Target, a CARD domain-containing protein from Branchiostoma: MSNQRTQNRVRSTTAPGGIPWDKEFLRKYRVELRDGMTPITLKLVLDKLMAFKVLTDEEEDLILNDGKTRKDKIRNLLDILPSKGQGAIARFKTALAQVDEPSSQLVKNLDAMEAETSLR

Starting binder, a 123-residue nanobody: QVQLQESGGGLVQAGGSLRLSCAASERVEWFLAVGWFRQAPGREREFLAQINVERDSTYYAESVKDRTTISRDNAKNTVYLEMNNLNADDTGIYFCAASFEPNLLRPGTELYWGQGTQVTVSS

Modelled complex:
């Protein structure tokens, strides 16, 4: 725990400690996200998003039942998230980072790709 | 856009207590950290308390931890700060803060701030 009572001030900054995901990030890395999520990963992510009330029952049903393939289902998910706002996208990133090792690695890889691109 | 709005400030007698509320435009449970800071006149903003939302754990500045409680109510989409045994050094503007990263105190973390609510402690 902190020993720096009045010294732990947070300054206003745009320099992130990690790569914040937003709707532009999801558009930019749509193919990598679509191709990198397995069927098991998708189900586990959806379970977490439902638990945090990011998705309604109707939205989960649309994602799972109107898409014929895993990639279609992921496309449906990626189409819905931006309309839900920045917090929903943050919960998606967190869920994806937590559900299994391949997905955690996918998140790390995409963050690394975005960090390298942003330096240009 | 993320918006935070504090309420519950005002004039408080020394030895008294405060209870502040912060209403959020995003669901509170979608943030990874939420917390409170304050700014005394002529001073820089200082950290008071935060909740790590994922772990559902709290962390307090050492100077106030024995008299301060942070909490949240997900159903009301609100974060609270209670502080007891107030003194003149507690006078200042109190700010709610939130982040999509799990620690408000990490340098470089993007924070969303409320507008602040004034607390004035009189003897």
């Amino acid at each position: 725990m902190s020993n720096q009572r009045t010294q732990n001030r947070v300054r206003s900054t745009t320099a992130p400690g990690g790569i914040p995901w937003d709707k532009e990030f999801l558009r930019k890395y749509r193919v990598e996200l679509r191709d990198g999520m397995t069927p098991i990963t998708l189900k586990l992510v959806l379970d977490k998003l439902m638990a945090f009330k990011v998705l309604t029952d109707e939205e989960e049903d649309l994602i799972l039942n109107d898409g014929k393939t895993r990639k279609d289902k992921i496309r449906n998910l990626l189409d819905i998230l931006p309309s839900k706002g920045q917090g929903a996208i943050a919960r998606f990133k967190t869920a994806l980072a937590q559900v299994d090792e391949p997905s955690s690695q996918l998140v790390k890889n995409l963050d690394a790709m975005e960090a390298e691109t942003s330096l240009r | 856009q993320v918006q935070l709005q504090e309420s519950g400030g005002g004039l408080v007698q020394a030895g008294g207590s405060l209870r502040l509320s912060c209403a959020a435009s995003e669901r509170v449970e979608w943030f990874l950290a939420v917390g409170w800071f304050r700014q005394a006149p002529g001073r820089e903003r200082e950290f008071l308390a935060q909740i790590n939302v994922e772990r559902d754990s709290t962390y307090y500045a050492e100077s106030v931890k024995d008299r301060t409680t942070i909490s949240r109510d997900n159903a009301k989409n609100t974060v609270y700060l209670e502080m007891n045994n107030l003194n003149a050094d507690d006078t200042g503007i109190y700010f709610c803060a939130a982040s999509f990263e799990p620690n408000l105190l990490r340098p470089g973390t993007e924070l969303y701030w409320g507008q602040g609510t004034q607390v004035t402690v009189s003897s």

The target site combines helical residues, including Phe52 and several from Lys84 to Gln98, with loop residues between Arg11 and Pro20 and at Lys53 and Val54. Numbering is sequential along each chain, not by an antibody scheme.

All structures and binding effects here are computed, not measured. Each round alters the template, the best design so far. The first template has no reliable pose on the target.

## Round 1: position 26

Glu26His replaces an acidic CDR1 residue whose contacts are unknown. Our model suggests that it hinders recognition of the target. The variant has no dependable pose to explain why, and Glu26 stays.

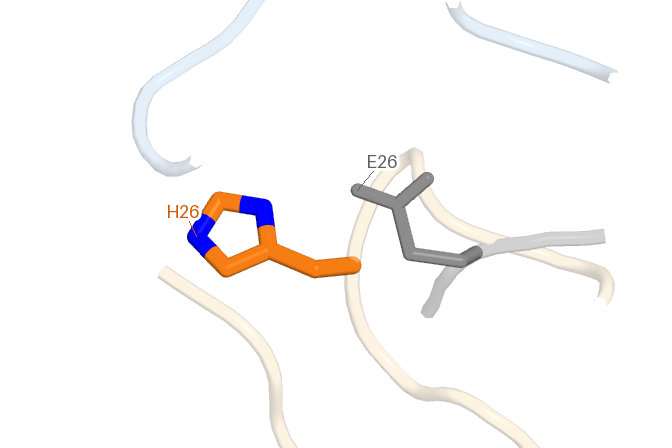
Glu26His, with no target residue in range; close-ups show old side chains in gray, new ones in orange and target residues in blue. These views use one predicted model apiece and draw its polar contacts as dashes; the text goes by what most predictions agree on, which may be fewer bonds.

## Round 2: positions 54 and 59

Glu54Thr and Tyr59Met remove a charge and an aromatic ring from CDR2, neither with assignable contacts. Next to the template, this variant is predicted to bind worse. Its pose remains uncertain, the two effects cannot be separated, and both substitutions are dropped.

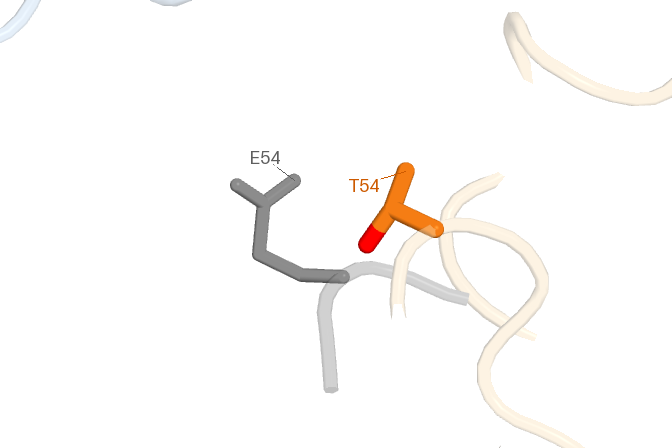
Glu54Thr, with no target residue close enough to draw.

## Round 3: positions 30 and 54

Trp30Phe shrinks a CDR1 ring, while Glu54Tyr puts a ring in CDR2; the original contacts are again unknown. The pair presumably makes the binder inferior to the template. No trustworthy pose reveals a cause, and neither is kept.

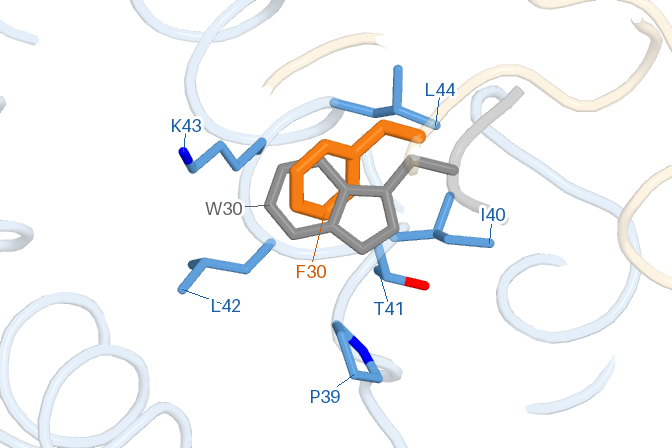
Trp30Phe, with target residues Pro39 to Leu44.

## Round 4: position 108

Gly108Arg adds a long, basic side chain in CDR3, where the glycine has no known contacts. With this substitution, predicted affinity climbs. A credible pose emerges, with Arg108 grazing target Gly17 and Gly18. So light a touch explains little; replacing a flexible glycine may instead steady the loop. Arg108 joins the template.

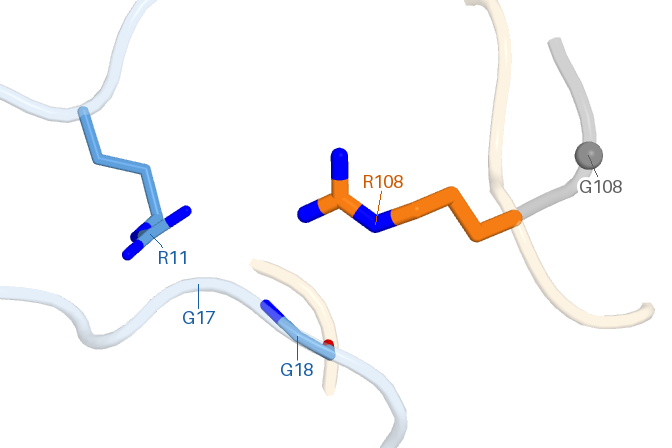
Gly108Arg, with target Arg11, Gly17 and Gly18.

## Round 5: position 31

Phe31Asp alters a CDR1 residue whose backbone hydrogen-bonds to target Arg91. When evaluated, it hurts modelled binding badly, and the pose becomes unreliable. Although aspartate could in principle pair with arginine, the ring may be needed to hold this backbone in place. Phe31 stays.

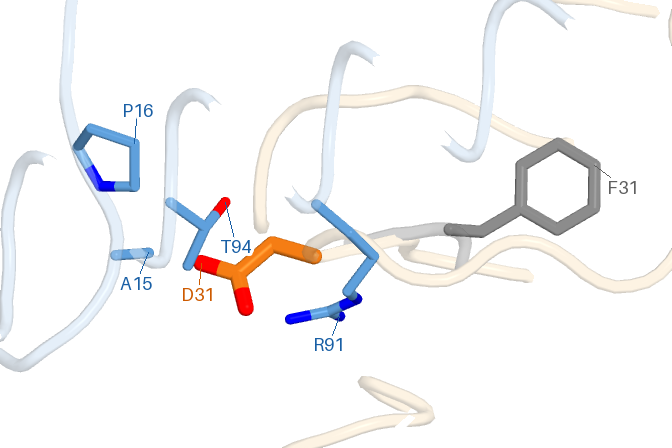
Phe31Asp, with target Ala15, Pro16, Arg91 and Thr94.

## Round 6: positions 100 and 101

Phe100Tyr and Glu101Asp are conservative CDR3 substitutions. Phe100 rests against target Pro20, Gln86, Gly87 and Ala90, and Glu101 against the same proline. Due to this pair, the predicted interaction is undermined. No clear pose survives, and this round alone cannot assign the blame. The template is unchanged.

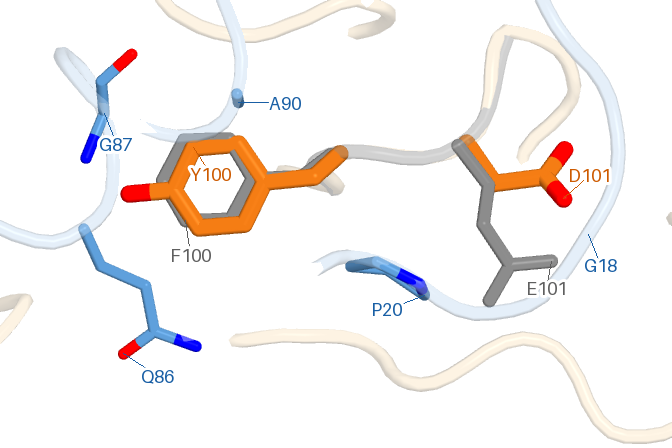
Phe100Tyr and Glu101Asp, with target Gly18, Pro20, Gln86, Gly87 and Ala90.

## Round 7: positions 55 and 100

Arg55Glu reverses the charge of a CDR2 residue lacking steady contacts, while Phe100Tyr adds a hydroxyl to the ring lying on target Pro20, Gln86, Gly87 and Ala90. Our model suggests that together they enhance recognition.

Tyr100 keeps that packing and hydrogen-bonds to the backbone of target Gly87, while Glu55 brushes target Thr14. The pose shifts: binder Glu26 loses its own bond to Gly87, and binder Glu54 settles against target Thr94. The new bond may help, as may an acid near this arginine-bearing site, but neither substitution is isolated. Both enter the template.

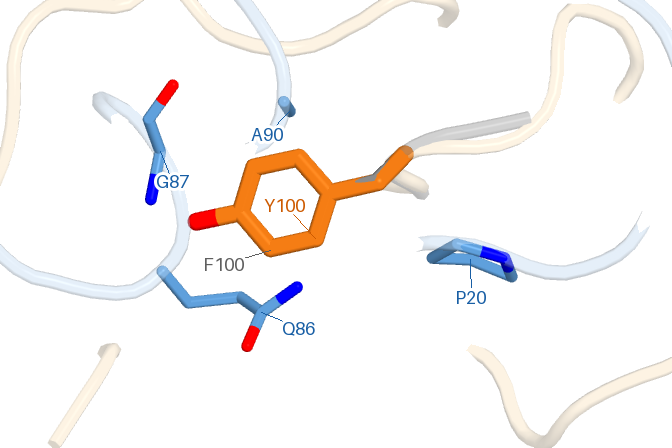
Phe100Tyr, with target Pro20, Gln86, Gly87 and Ala90.

## Round 8: position 32

Leu32Glu puts an acid in CDR1, where leucine lightly touches target Ala15, Pro16, Arg91 and Thr94. Next to the template, the variant is expected to bind far worse.

Glu32 forms a salt bridge with target Arg91, but the binder moves. Despite some new contacts, its Glu29, Glu54 and Tyr100 lose their packing on target Phe52, Thr94 and Pro20, respectively. One ion pair probably cannot repay the cost of a charge in this partly nonpolar spot. Leu32 stays.

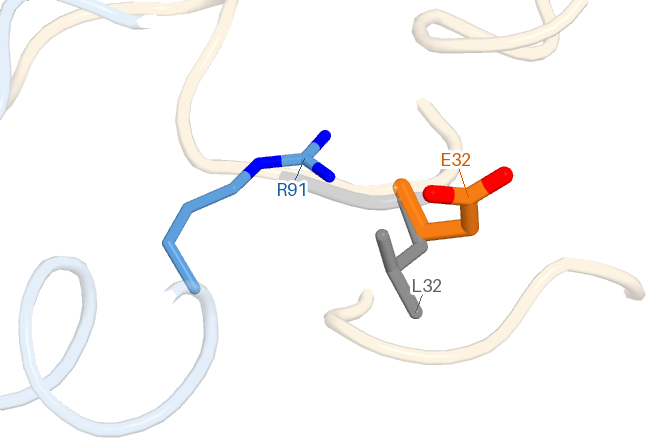
Leu32Glu, with target Arg91.

## Round 9: positions 54 and 100

Glu54Leu and Tyr100Asn change two well-connected residues. Glu54 lies against target Ala15 and Thr94, forms a salt bridge with Arg91 and hydrogen-bonds to Gln98; Tyr100 covers the patch around target Gly87. The pair presumably leaves the binder far inferior to the template, and no reliable pose remains. Leucine cannot make glutamate's polar bonds, and asparagine lacks tyrosine's broad face, so either could be responsible. Both are discarded.

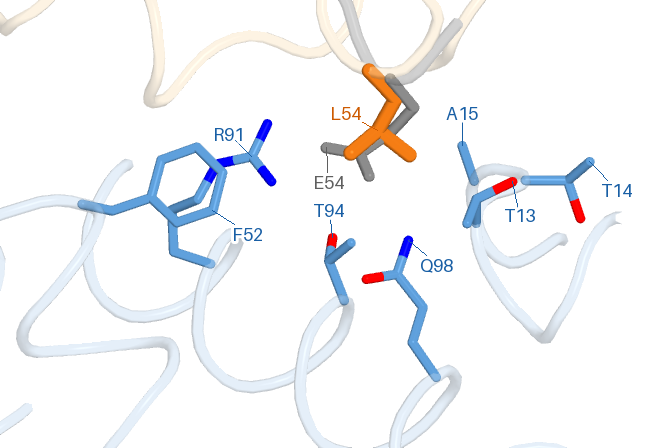
Glu54Leu, with target residues including Ala15, Arg91, Thr94 and Gln98.

## Round 10: positions 31 and 54

Phe31Trp and Glu54Trp enlarge two residues that engage target Arg91, through the backbone and a salt bridge, respectively. Where both are made, computed affinity falls steeply, and the pose is no longer dependable. Crowding or the missing acid could explain this. Neither tryptophan is kept.

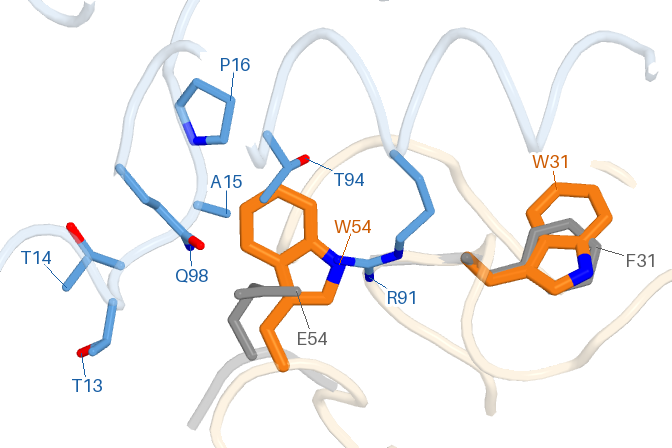
Phe31Trp and Glu54Trp, with target residues including Ala15, Pro16, Arg91, Thr94 and Gln98.

## Round 11: position 53

Val53Ile adds one carbon to a CDR2 residue that just reaches target Arg91. On evaluation, it helps predicted binding. Ile53 makes the same faint contact, so the interface offers no clear explanation; the larger side chain may support the loop better. It is carried forward.

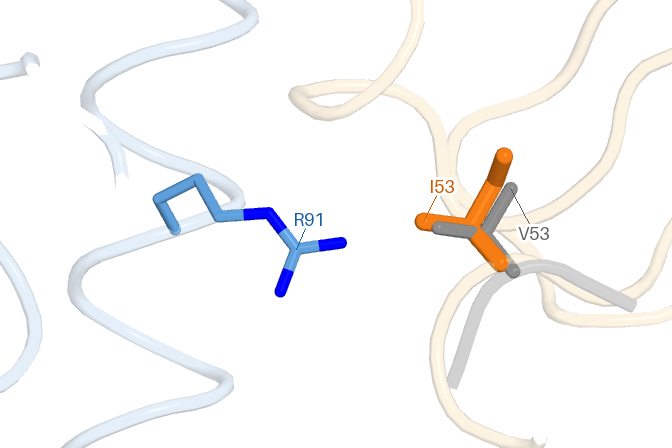
Val53Ile, with target Arg91.

## Round 12: position 32

Leu32Lys puts a positive charge where leucine skims target Ala15, Pro16, Arg91 and Thr94. Due to this substitution, the modelled interaction is severely undermined, leaving no credible pose. Repulsion from the arginine may contribute, but since glutamate also fares badly, the position more likely needs an uncharged, hydrophobic side chain. Leu32 remains.

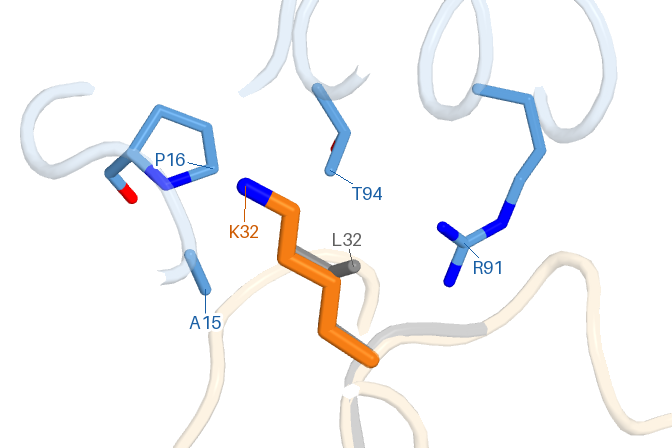
Leu32Lys, with target Ala15, Pro16, Arg91 and Thr94.

## Round 13: position 55

Glu55Thr shortens and neutralizes a CDR2 residue that now rests on target Ser12. Our model suggests that it greatly hinders recognition. Thr55 finds no steady contact, and the pose shifts, restoring binder Glu26's bond to target Gly87 but pulling binder Glu54 off target Ala15 and Thr94. Glutamate's reach and charge may help seat this loop, and it is retained.

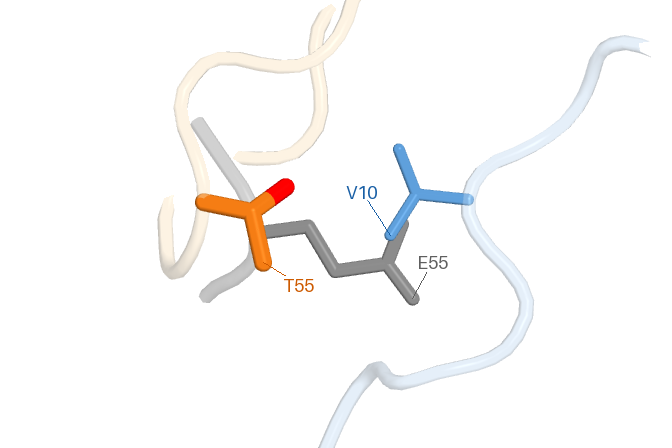
Glu55Thr, with target Val10.

## Round 14: position 101

Glu101Asp, now on its own, shortens the CDR3 acid that leans on target Pro20. Next to the template, the variant is predicted to bind much worse. Asp101 makes no lasting contact. As the pose shifts, binder Arg108 meets target Ser12, but binder Glu54 and Pro102 both leave target Ala15. With charge unchanged, length seems to matter, which may also explain round 6. Glu101 stays.

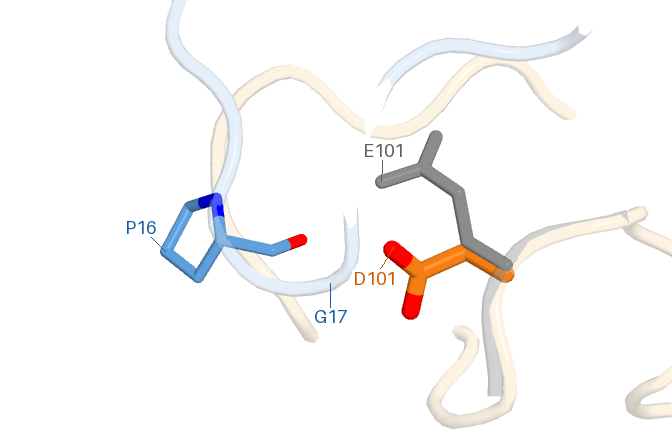
Glu101Asp, with target Pro16 and Gly17.

## Round 15: position 99

Ser99Thr adds a methyl group to a CDR3 residue with no steady target contact. It presumably makes the binder inferior to the template. Thr99 has no stable contact either, so the interface does not explain the loss. Ser99 is kept.

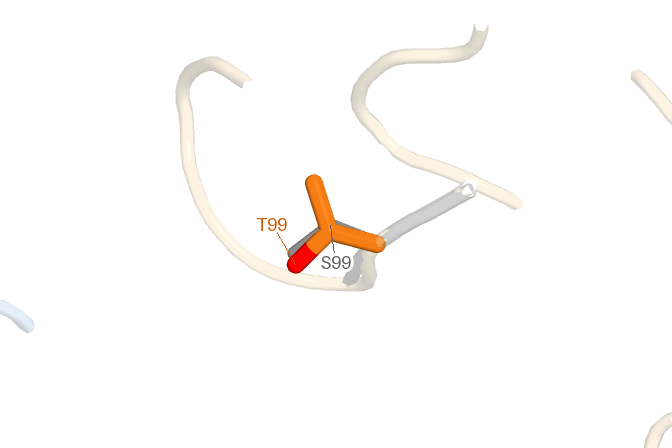
Ser99Thr, with no target residue close enough to draw.

## Round 16: positions 55 and 109

Glu55Thr is paired with Thr109Val in CDR3. Glu55 rests on target Ser12, and Thr109 grazes target Pro20. Where both are made, predicted affinity drops sharply. Neither new residue holds a contact, and the shifted pose separates binder Glu54 from target Ala15, Thr94 and Gln98. Round 13 suggests that Glu55Thr could suffice for the loss, leaving the valine's effect unknown. Neither is adopted.

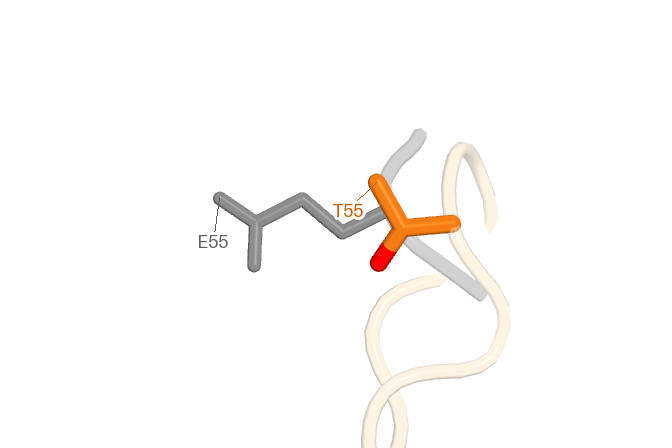
Glu55Thr, with no target residue close enough to draw.

## What this target wants

The best design is the round 11 template: QVQLQESGGGLVQAGGSLRLSCAASERVEWFLAVGWFRQAPGREREFLAQINIEEDSTYYAESVKDRTTISRDNAKNTVYLEMNNLNADDTGIYFCAASYEPNLLRPRTELYWGQGTQVTVSS

It carries Val53Ile, Arg55Glu, Phe100Tyr and Gly108Arg. It is predicted to bind far better than the start, with moderate confidence in its interface.

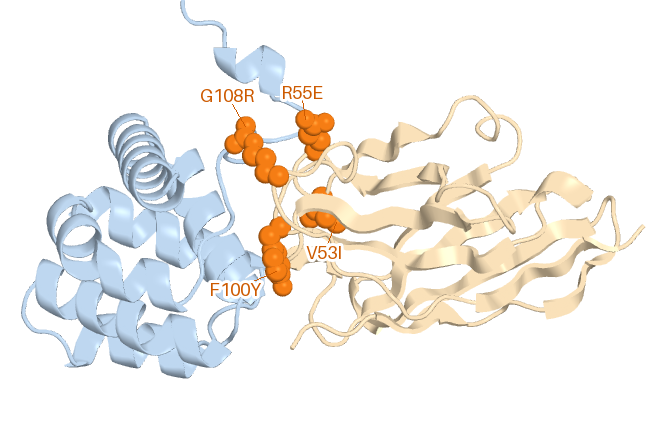
The final complex, with the target pale blue, the binder pale orange and side chains that differ from the start as orange spheres.

The predictions favor a binder that surrounds target Arg91. In CDR1, the backbones of Glu29 and Phe31 hydrogen-bond to it, while the large ring of Trp30 lies against target Val54, Gly87, Ala88 and Arg91 and bonds to the backbone of target Phe52. Binder positions 31 and 32 appear to need hydrophobic side chains. Binder Arg27 sits near the like-charged target Lys53, a possible liability left untested.

In CDR2, the models favor isoleucine at 53 and glutamates at 54 and 55. Glu54 links target Arg91 and Gln98, though it is only ever replaced alongside another residue, and Glu55 reaches target Ser12. In CDR3, they favor an aromatic ring at 100 over target Gly87, a full-length glutamate at 101 against target Pro20, serine at 99 and arginine over glycine at 108, with Pro102 resting on target Ala15.

The predictions argue against acid at 31, either charge at 32, shorter side chains at 55 or 101, and any new salt bridge that comes at the expense of the surrounding packing.